# Fitting an antibody to the charged face of an Enterococcus thioesterase

How can an antibody grip a surface crowded with charges? On this thioesterase family protein from Enterococcus, acidic and basic side chains surrounded a few hydrophobic ones, spread over strands, loops and a helical edge. Burying a polar group costs it its water, so a binder has to offer a suitable partner in return.

Target: MRQKQFTVTKDLTAEKMGSGGLAVLATPAVVQMVENTCFEYLQEKQLDSTKTTVGVKFELVHLKPSKIGATITVEVDIELSQSGKTLFLFQCYEGNVVIAKGKHQRVEVKTADFLNQL

Starting antibody Fv: VH: EVQLVQSGPEVKKPGASIKVSCRASGYTFTDYGITWVRQAPGQGLEWMGWIYSFFGSTNSAQKFQGRVTMTTDTSTSTAYMEVRSLRSDDTAVYYCARFSYDGGSSGGYAYWGQGTLVTVSS VL: DIVMTQSPLSLPVTLGQPASISCRSSRGLVNSDDIIYLNWFQQRPGQSPRRLIHNASNRASGVPDRFSGSGSRTDFTLKISRVEAEDVGVYYCMQRFDSPDTFGQGTKVEIK

A model of the two together, with the target as the first chain:
Amino acid sequence: MRQKQFTVTKDLTAEKMGSGGLAVLATPAVVQMVENTCFEYLQEKQLDSTKTTVGVKFELVHLKPSKIGATITVEVDIELSQSGKTLFLFQCYEGNVVIAKGKHQRVEVKTADFLNQL
Amino acid sequence: EVQLVQSGPEVKKPGASIKVSCRASGYTFTDYGITWVRQAPGQGLEWMGWIYSFFGSTNSAQKFQGRVTMTTDTSTSTAYMEVRSLRSDDTAVYYCARFSYDGGSSGGYAYWGQGTLVTVSS
Amino acid sequence: DIVMTQSPLSLPVTLGQPASISCRSSRGLVNSDDIIYLNWFQQRPGQSPRRLIHNASNRASGVPDRFSGSGSRTDFTLKISRVEAEDVGVYYCMQRFDSPDTFGQGTKVEIK
């Protein structure tokens, strides 16, 4: 399990990110917070500097809004890790309240090979 | 108020199985994971695994994989932990605790059940 | 797995005197959010564990201010400024920086 805390800045609102009209935490910003947490967790464990992980699937329920200045705690756990694929489950909190949950899948790639296929 | 209430003590023979219950109240059961921790007599705390009822997802320590099944019943807000093929060294107090973040900076484990003594003897 | 090593494993103390328990982790417990994922638990005889400290130094709700935590990186300390009879029990450090969650061996505090 891995946790990470984030502050909702004005740049992370739906209004600023273009995903909605309100000055509240944007759903895409929650996605970014969760992906960052999962990515850092896997990258810390990676001993091969030629490899990284990329996100391939994201499922999210955004249950409650959060204001600018709120602290969001992301909690991720590995449900399955096989053959370079890692499935995370996640829950996001504001204080003691769950504000989002879902699953996120990442895949290990060799950086040079991945970029050469663009 | 958050409470975790466990089933009562049990005596089992080697080779049997045990299913310990942990009934949660005072919070939305599907919002938090439950962990199981055991303590052999005079010994320290040993993490066994976690379950998230919302996802139906579990993870167990490698030592227990293949012998331990964790489940939930959301209609009764109850978590269950089953150990199969019991051995005498499975004699312990089994605790449930709320696993998920529970406030503060590095939260979790703020709420524990009262423990369930399981004695495995021939 | 992150190994948590406590010392001493047994700590006889005199009532009203200070007590100090050390915990060392096999790796750093600080994430990129600058949070220290180190907790302390108290287990009184015959009772469930009780969380005392989170984030290495933050007292949990209802914990007396005679309990304090300190430390950074891999070296952590729990202090009791004046030991009371109710402080008898086993104290555990625990990390939740990386899975699996792991506990120290425990330190048994008893009145001599």
């Amino acid at each position: 399990m891995r946790q990470k805390q984030f502050t909702v800045t004005k740049d992370l609102t739906a209004e600023k990110m273009g995903s909605g009209g309100l000055a509240v935490l944007a759903t895409p910003a929650v996605v970014q917070m969760v992906e960052n947490t999962c990515f850092e967790y896997l990258q810390e464990k990676q001993l091969d500097s030629t490899k990284t992980t990329v996100g391939v699937k994201f499922e999210l329920v955004h249950l409650k809004p959060s204001k600018i200045g709120a602290t969001i705690t992301v909690e991720v756990d590995i449900e399955l890790s096989q053959s370079g694929k890692t499935l995370f489950l996640f829950q996001c909190y504001e204080g003691n309240v769950v504000i989002a949950k879902g699953k996120h899948q990442r895949v290990e790639v060799k950086t040079a090979d991945f970029l050469n296929q663009l | 108020e958050v409470q975790l209430v466990q089933s009562g003590p049990e005596v089992k023979k080697p080779g049997a199985s045990i299913k310990v219950s942990c009934r949660a109240s005072g919070y939305t059961f599907t919002d938090y994971g439950i962990t199981w921790v055991r303590q052999a007599p005079g010994q320290g705390l040993e993490w066994m695994g976690w379950i998230y009822s919302f996802f139906g997802s579990t993870n167990s320590a490698q030592k227990f994989q293949g012998r331990v099944t964790m489940t939930t019943d959301t209609s009764t807000s109850t978590a269950y932990m089953e150990v199969r093929s019991l051995r005498s060294d499975d004699t312990a107090v089994y605790y449930c605790a709320r696993f998920s973040y529970d406030g503060g900076s590095s939260g979790g484990y703020a709420y524990w059940g009262q423990g369930t003594l399981v004695t495995v003897s021939s | 797995d992150i190994v948590m090593t406590q010392s001493p494993l047994s700590l006889p103390v005199t009532l009203g005197q200070p007590a100090s328990i050390s915990c060392r982790s096999s790796r750093g417990l600080v994430n990129s959010d600058d949070i220290i994922y180190l907790n302390w638990f108290q287990q009184r005889p015959g009772q469930s564990p009780r969380r005392l400290i989170h984030n290495a130094s933050n007292r949990a709700s209802g914990v007396p201010d005679r309990f304090s935590g300190s430390g950074s990186r891999t070296d952590f300390t729990l202090k009791i400024s004046r030991v009371e009879a109710e402080d008898v029990g086993v104290y555990y450090c625990m990390q939740r920086f990386d899975s699996p969650d792991t506990f120290g061996q425990g330190t048994k505090v008893e009145i001599k």

None of these antibodies was made or assayed; all structures and effects on binding are computed predictions. Numbering is sequential along each chain. Antibody residues are labelled heavy or light, and all others belong to the target.

## The helical edge and the strand face

The first mutant was light D98G. This CDR-L3 aspartate had packed against Y41, hydrogen-bonded to it and formed a salt bridge with K45. The mutant ranked far lower than the starting design and had no reliable binding pose. Glycine has no side chain to offer either helix residue, which probably removed an anchor.

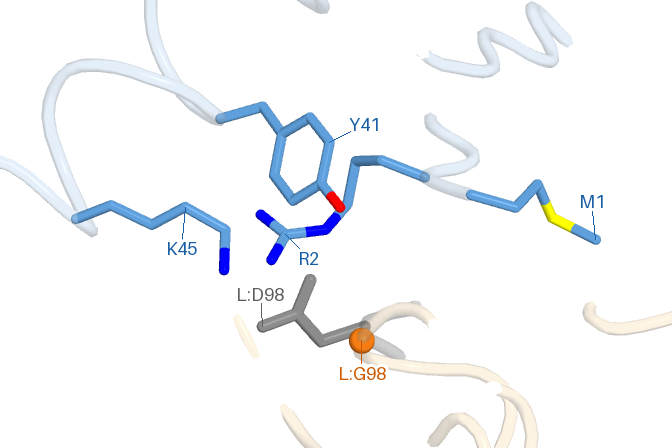
Light D98G overlaid on the starting pose near R2, Y41 and K45, with the old side chain gray, the new one orange and target residues blue. Throughout, dashed lines are the polar contacts of just the one model drawn; the text goes by what most predictions agree on, which may be fewer bonds.

Heavy D102N changed a CDR-H3 residue that only grazed N96. The substitution was expected to reduce affinity sharply, and the complex could not be modelled with confidence. So faint a contact did not explain so large an effect.

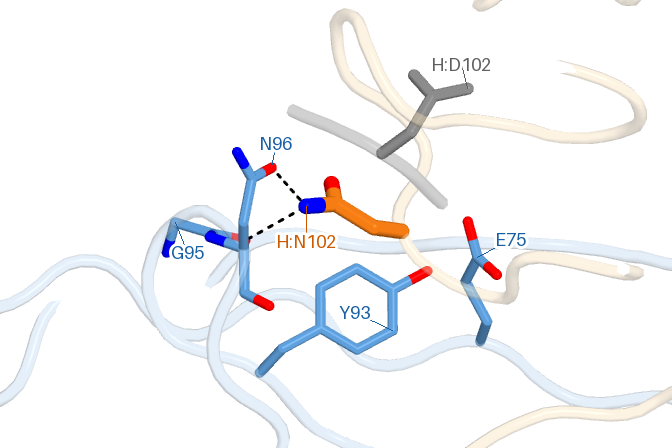
Heavy D102N beside E75, Y93, G95 and N96.

In CDR-H2, heavy F55I replaced a ring that lay against L89, Q91, G102 and K103. This mutant ranked much lower, with its placement uncertain. Isoleucine is also hydrophobic, but its branched shape probably could not cover the strands as a flat ring did.

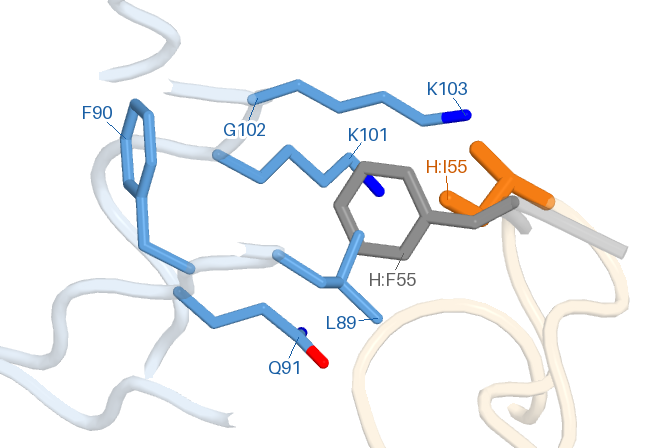
Heavy F55I with L89, Q91, G102 and K103.

Heavy Y52T/S57W was combined with light R27H. The tyrosine had hydrogen-bonded to E75 and D77 and packed on D77, L89 and Q91. The serine had hydrogen-bonded to E79, and the arginine had paired with E44. Predicted affinity fell steeply, and no dependable pose emerged. Lost ring area, added bulk or a weakened charge pair could each have contributed.

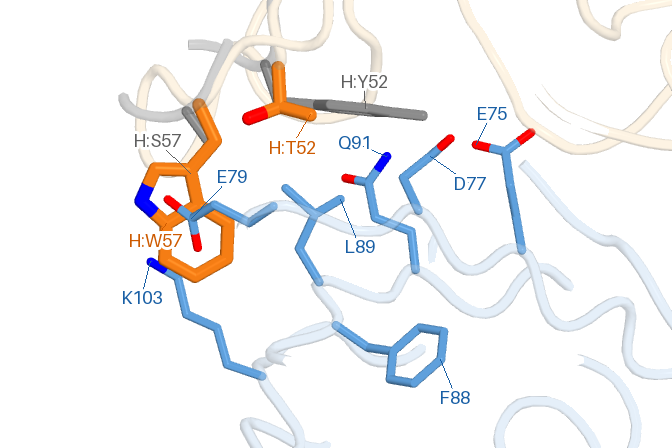
Heavy Y52T/S57W overlaid on the starting pose near E75, D77, E79, L89 and Q91.

## CDR-H3 and CDR-L1

Heavy Y101R altered a residue whose ring rested on Q3, T73 and Y93 and whose backbone hydrogen-bonded to E75. It ranked far below the start and gave no trustworthy pose. Although E75 offered an opposite charge, a flexible arginine was probably a poor substitute for the ring.

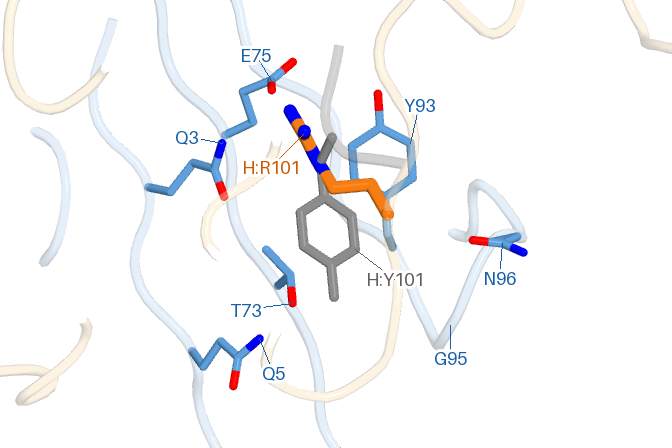
Heavy Y101R overlaid on the starting pose near Q3, T73, E75 and Y93.

The next mutant joined heavy W50N/D102N to light S32K. The tryptophan had covered D77 and L89, the aspartate had brushed N96, and the serine had hydrogen-bonded to K4 and E40. A large loss of affinity was predicted, with the binding geometry unresolved. Heavy D102N had done similar harm alone, so little could be learned about the other two substitutions.

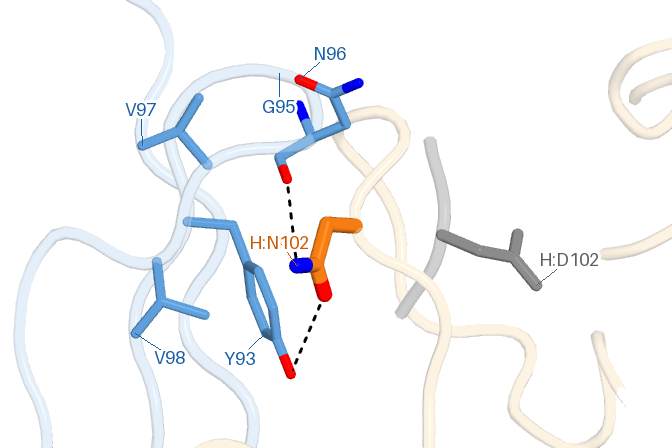
Heavy D102N from this combination, near Y93, G95, N96 and V98.

Heavy D102Q put a longer amide at the position that skimmed N96. It ranked much lower and could not be placed reliably. Both amides had removed a negative charge, suggesting that the carboxylate mattered indirectly, perhaps by shaping the loop.

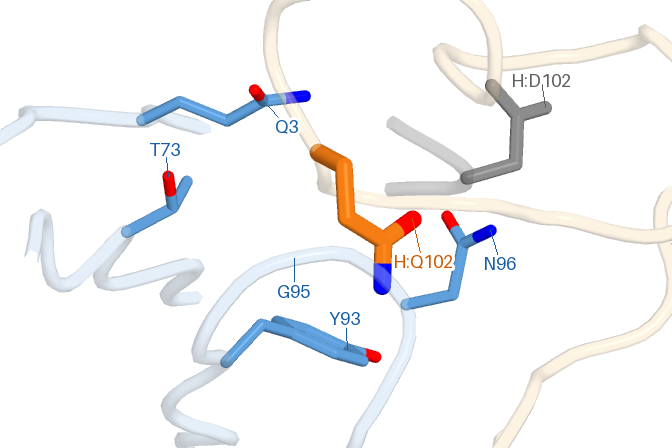
Heavy D102Q overlaid on the starting pose near Y93, G95 and N96.

Heavy S100G/Y101F came together with light D33N. The serine had made glancing contact with E75, Q91 and Y93, and the tyrosine had packed on Q3, T73 and Y93. The aspartate had lain against K4 and hydrogen-bonded to the Q5 backbone. This mutant ranked higher and became the best design so far.

Heavy F101 kept the ring packing, while its backbone hydrogen bond moved from E75 to Y93. Heavy G100 remained marginal. Light N33 stayed against K4 and now hydrogen-bonded to E40, an acid that an amide should suit better than an aspartate. Elsewhere, heavy S57 gained a hydrogen bond to K103 and light R27 lost its salt bridge. No single substitution could be credited, and all three were carried forward.

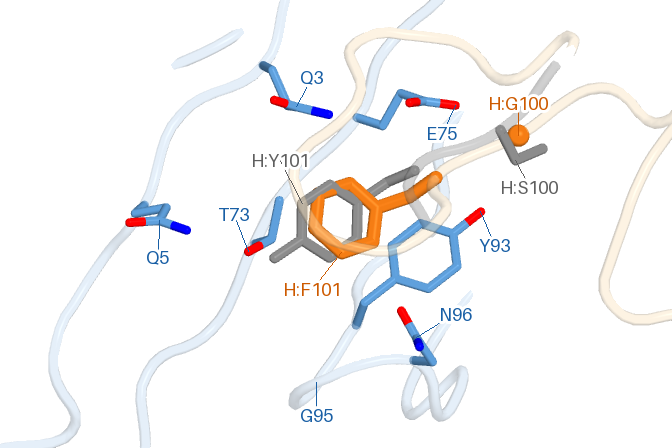
Heavy S100G/Y101F with Q3, T73, E75 and Y93.

## The CDR-H2 rings and the flanking loops

On that new background, heavy W50H/G100K was paired with light S32N. The tryptophan had packed on E79 and L89, and the glycine had grazed E75 and Y93. The serine by now held E44 through both backbone and side-chain hydrogen bonds. The combination was expected to reduce affinity greatly. Histidine only brushed D77, lysine found no salt bridge, and asparagine made just faint contact with E40 and E44. Giving up two good contacts without compensation was the likely cause.

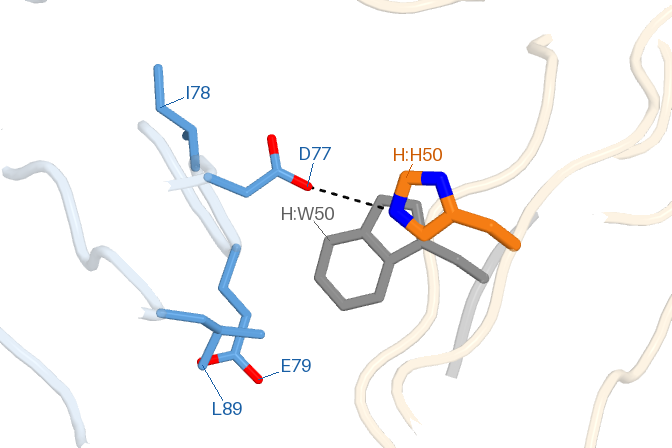
Heavy W50H near D77, I78, E79 and L89.

Heavy Y52W/G104S was tried with light Y37E. Heavy Y52 had hydrogen-bonded to D77 and packed on L89 and Q91, while heavy G104 had no stable contact. Light Y37 had covered M1 and R2 and hydrogen-bonded to the Q3 backbone. The mutant ranked lower than the best design so far.

Tryptophan kept the packing but not the D77 bond, and serine merely grazed Q3. Glutamate gained a salt bridge with R2 while giving up M1 and Q3. Heavy-chain backbone bonds to Y93, N96 and K101 also disappeared, and these scattered losses probably outweighed the new charge pair.

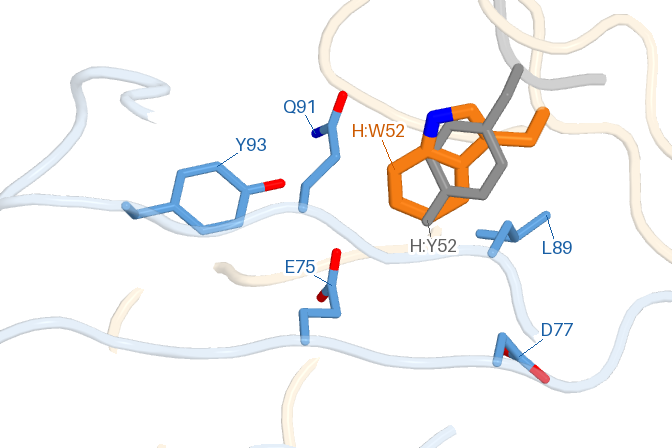
Heavy Y52W with D77, L89 and Q91.

Another mutant carried heavy D31P and light N31Y/S32R. The aspartate had paired with K101, packed on V98 and bonded to Q91 through its backbone. The asparagine had rested on R2, and the serine had held E44. This design ranked far lower, leaving no credible pose. Proline could not keep the salt bridge, and the two bulkier residues may have crowded CDR-L1, but their effects could not be separated.

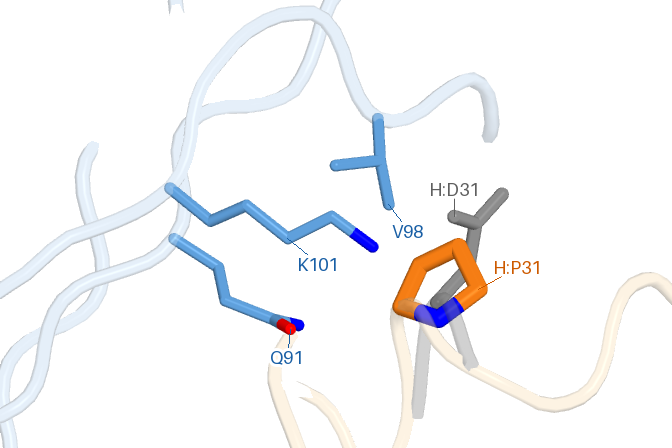
Heavy D31P overlaid on the parent pose near Q91, V98 and K101.

## Around the target's N-terminus

Light N31D changed only the asparagine that rested on R2. It was expected to enhance affinity and was kept in the best design so far. The aspartate still packed on R2, although it sat near the like charge of E44, and heavy Y52 lost its bond to D77. Attraction to R2 may have helped, but no salt bridge appeared, and the contacts did not clearly explain the gain.

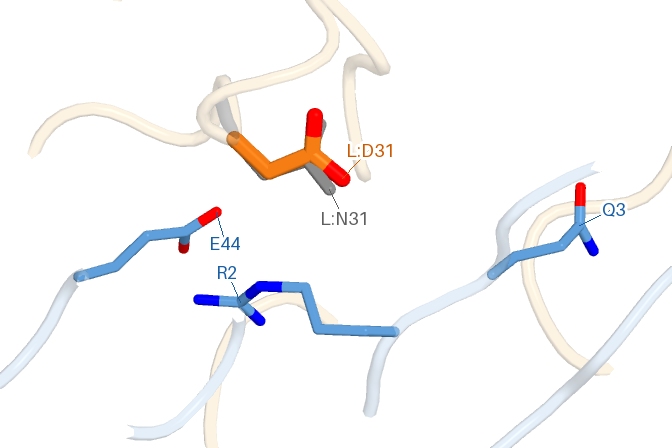
Light N31D near R2, Q3 and E44.

Heavy S105G removed a side chain from a residue then in only slight contact with Q3. The mutant ranked higher and replaced the best design so far. The glycine backbone hydrogen-bonded to Q3, and heavy F101 extended its packing to E75. Glycine's wider range of backbone angles may have let CDR-H3 settle closer.

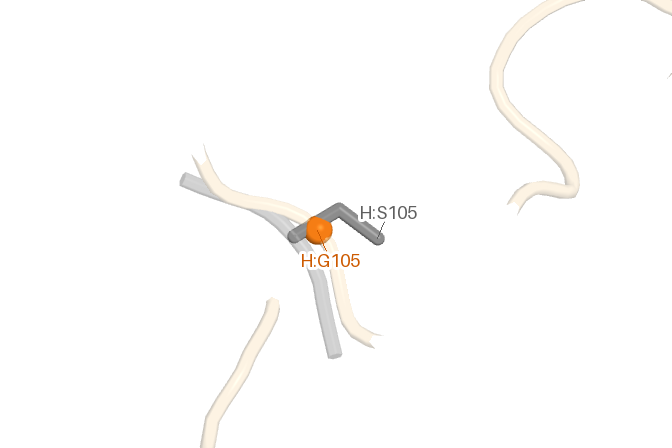
Heavy S105G, with no target residue close enough to be drawn.

## Side-chain shape over the strands

Heavy F101V shrank the residue that spanned Q3, T73, E75 and Y93. The substitution was predicted to reduce affinity. Valine still touched E75 and Y93 but lost Q3, T73 and the backbone bond to Y93. Together with the arginine result, this suggested that the position favored an aromatic ring.

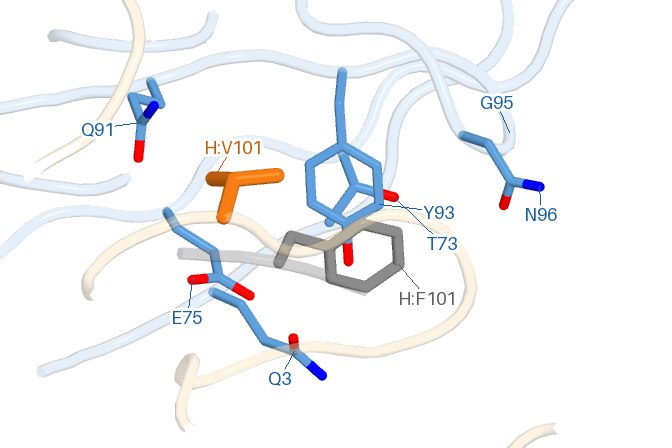
Heavy F101V with Q3, T73, E75 and Y93.

Heavy F55I was then tried on the current background, where the ring covered E59, L89, G102 and K103. It ranked much lower than the best design so far. This time a pose was available, in which isoleucine retained only L89 and K103. The lost coverage supported the earlier inference that a broad, flat side chain suited this patch.

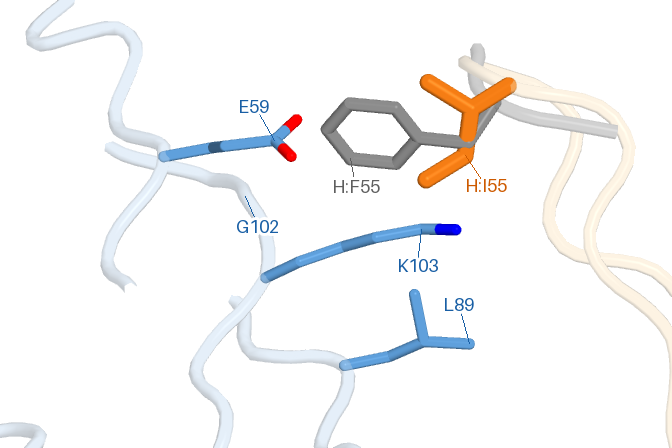
Heavy F55I with E59, L89, G102 and K103.

## What this surface asks of a binder

The best design overall carried heavy S100G/Y101F/S105G and light N31D/D33N. It ranked far higher than the start, and its interface was predicted with confidence.

Its sequence: VH: EVQLVQSGPEVKKPGASIKVSCRASGYTFTDYGITWVRQAPGQGLEWMGWIYSFFGSTNSAQKFQGRVTMTTDTSTSTAYMEVRSLRSDDTAVYYCARFGFDGGGSGGYAYWGQGTLVTVSS VL: DIVMTQSPLSLPVTLGQPASISCRSSRGLVDSNDIIYLNWFQQRPGQSPRRLIHNASNRASGVPDRFSGSGSRTDFTLKISRVEAEDVGVYYCMQRFDSPDTFGQGTKVEIK

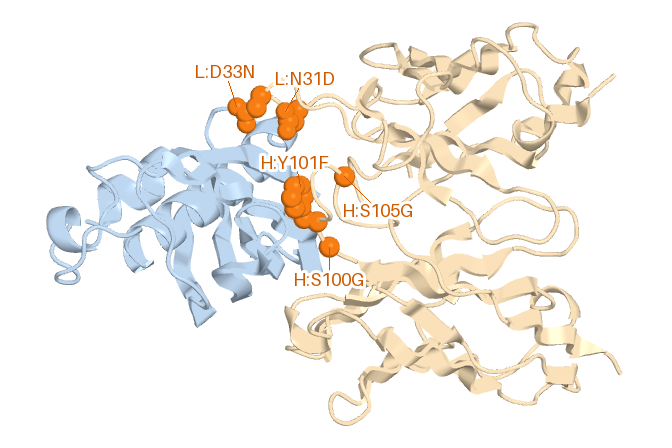
The final complex, with the target pale blue, the antibody pale orange and side chains that differ from the start shown as orange spheres.

The predictions favored aromatic rings over the strands, most clearly heavy F55 across L89, G102 and K103, and heavy F101 across Q3, T73 and Y93. Heavy W50 and Y52 and light Y37 also supplied packing, though they were changed only in combinations.

Around the rings, the models favored short polar side chains. Light D98 hydrogen-bonded to Y41 and paired with R2 in the final pose, heavy D31 paired with K101, and light S32 and N33 met E44 and E40. Aspartate was preferred to asparagine at light 31 and to either amide at heavy 102, for uncertain reasons. Glycine suited heavy 105, where the backbone made the contact.

The changes to avoid, by these predictions, were replacing the heavy 55 or 101 ring with a branched side chain, putting arginine at heavy 101, and removing the carboxylate of light D98 or heavy D102.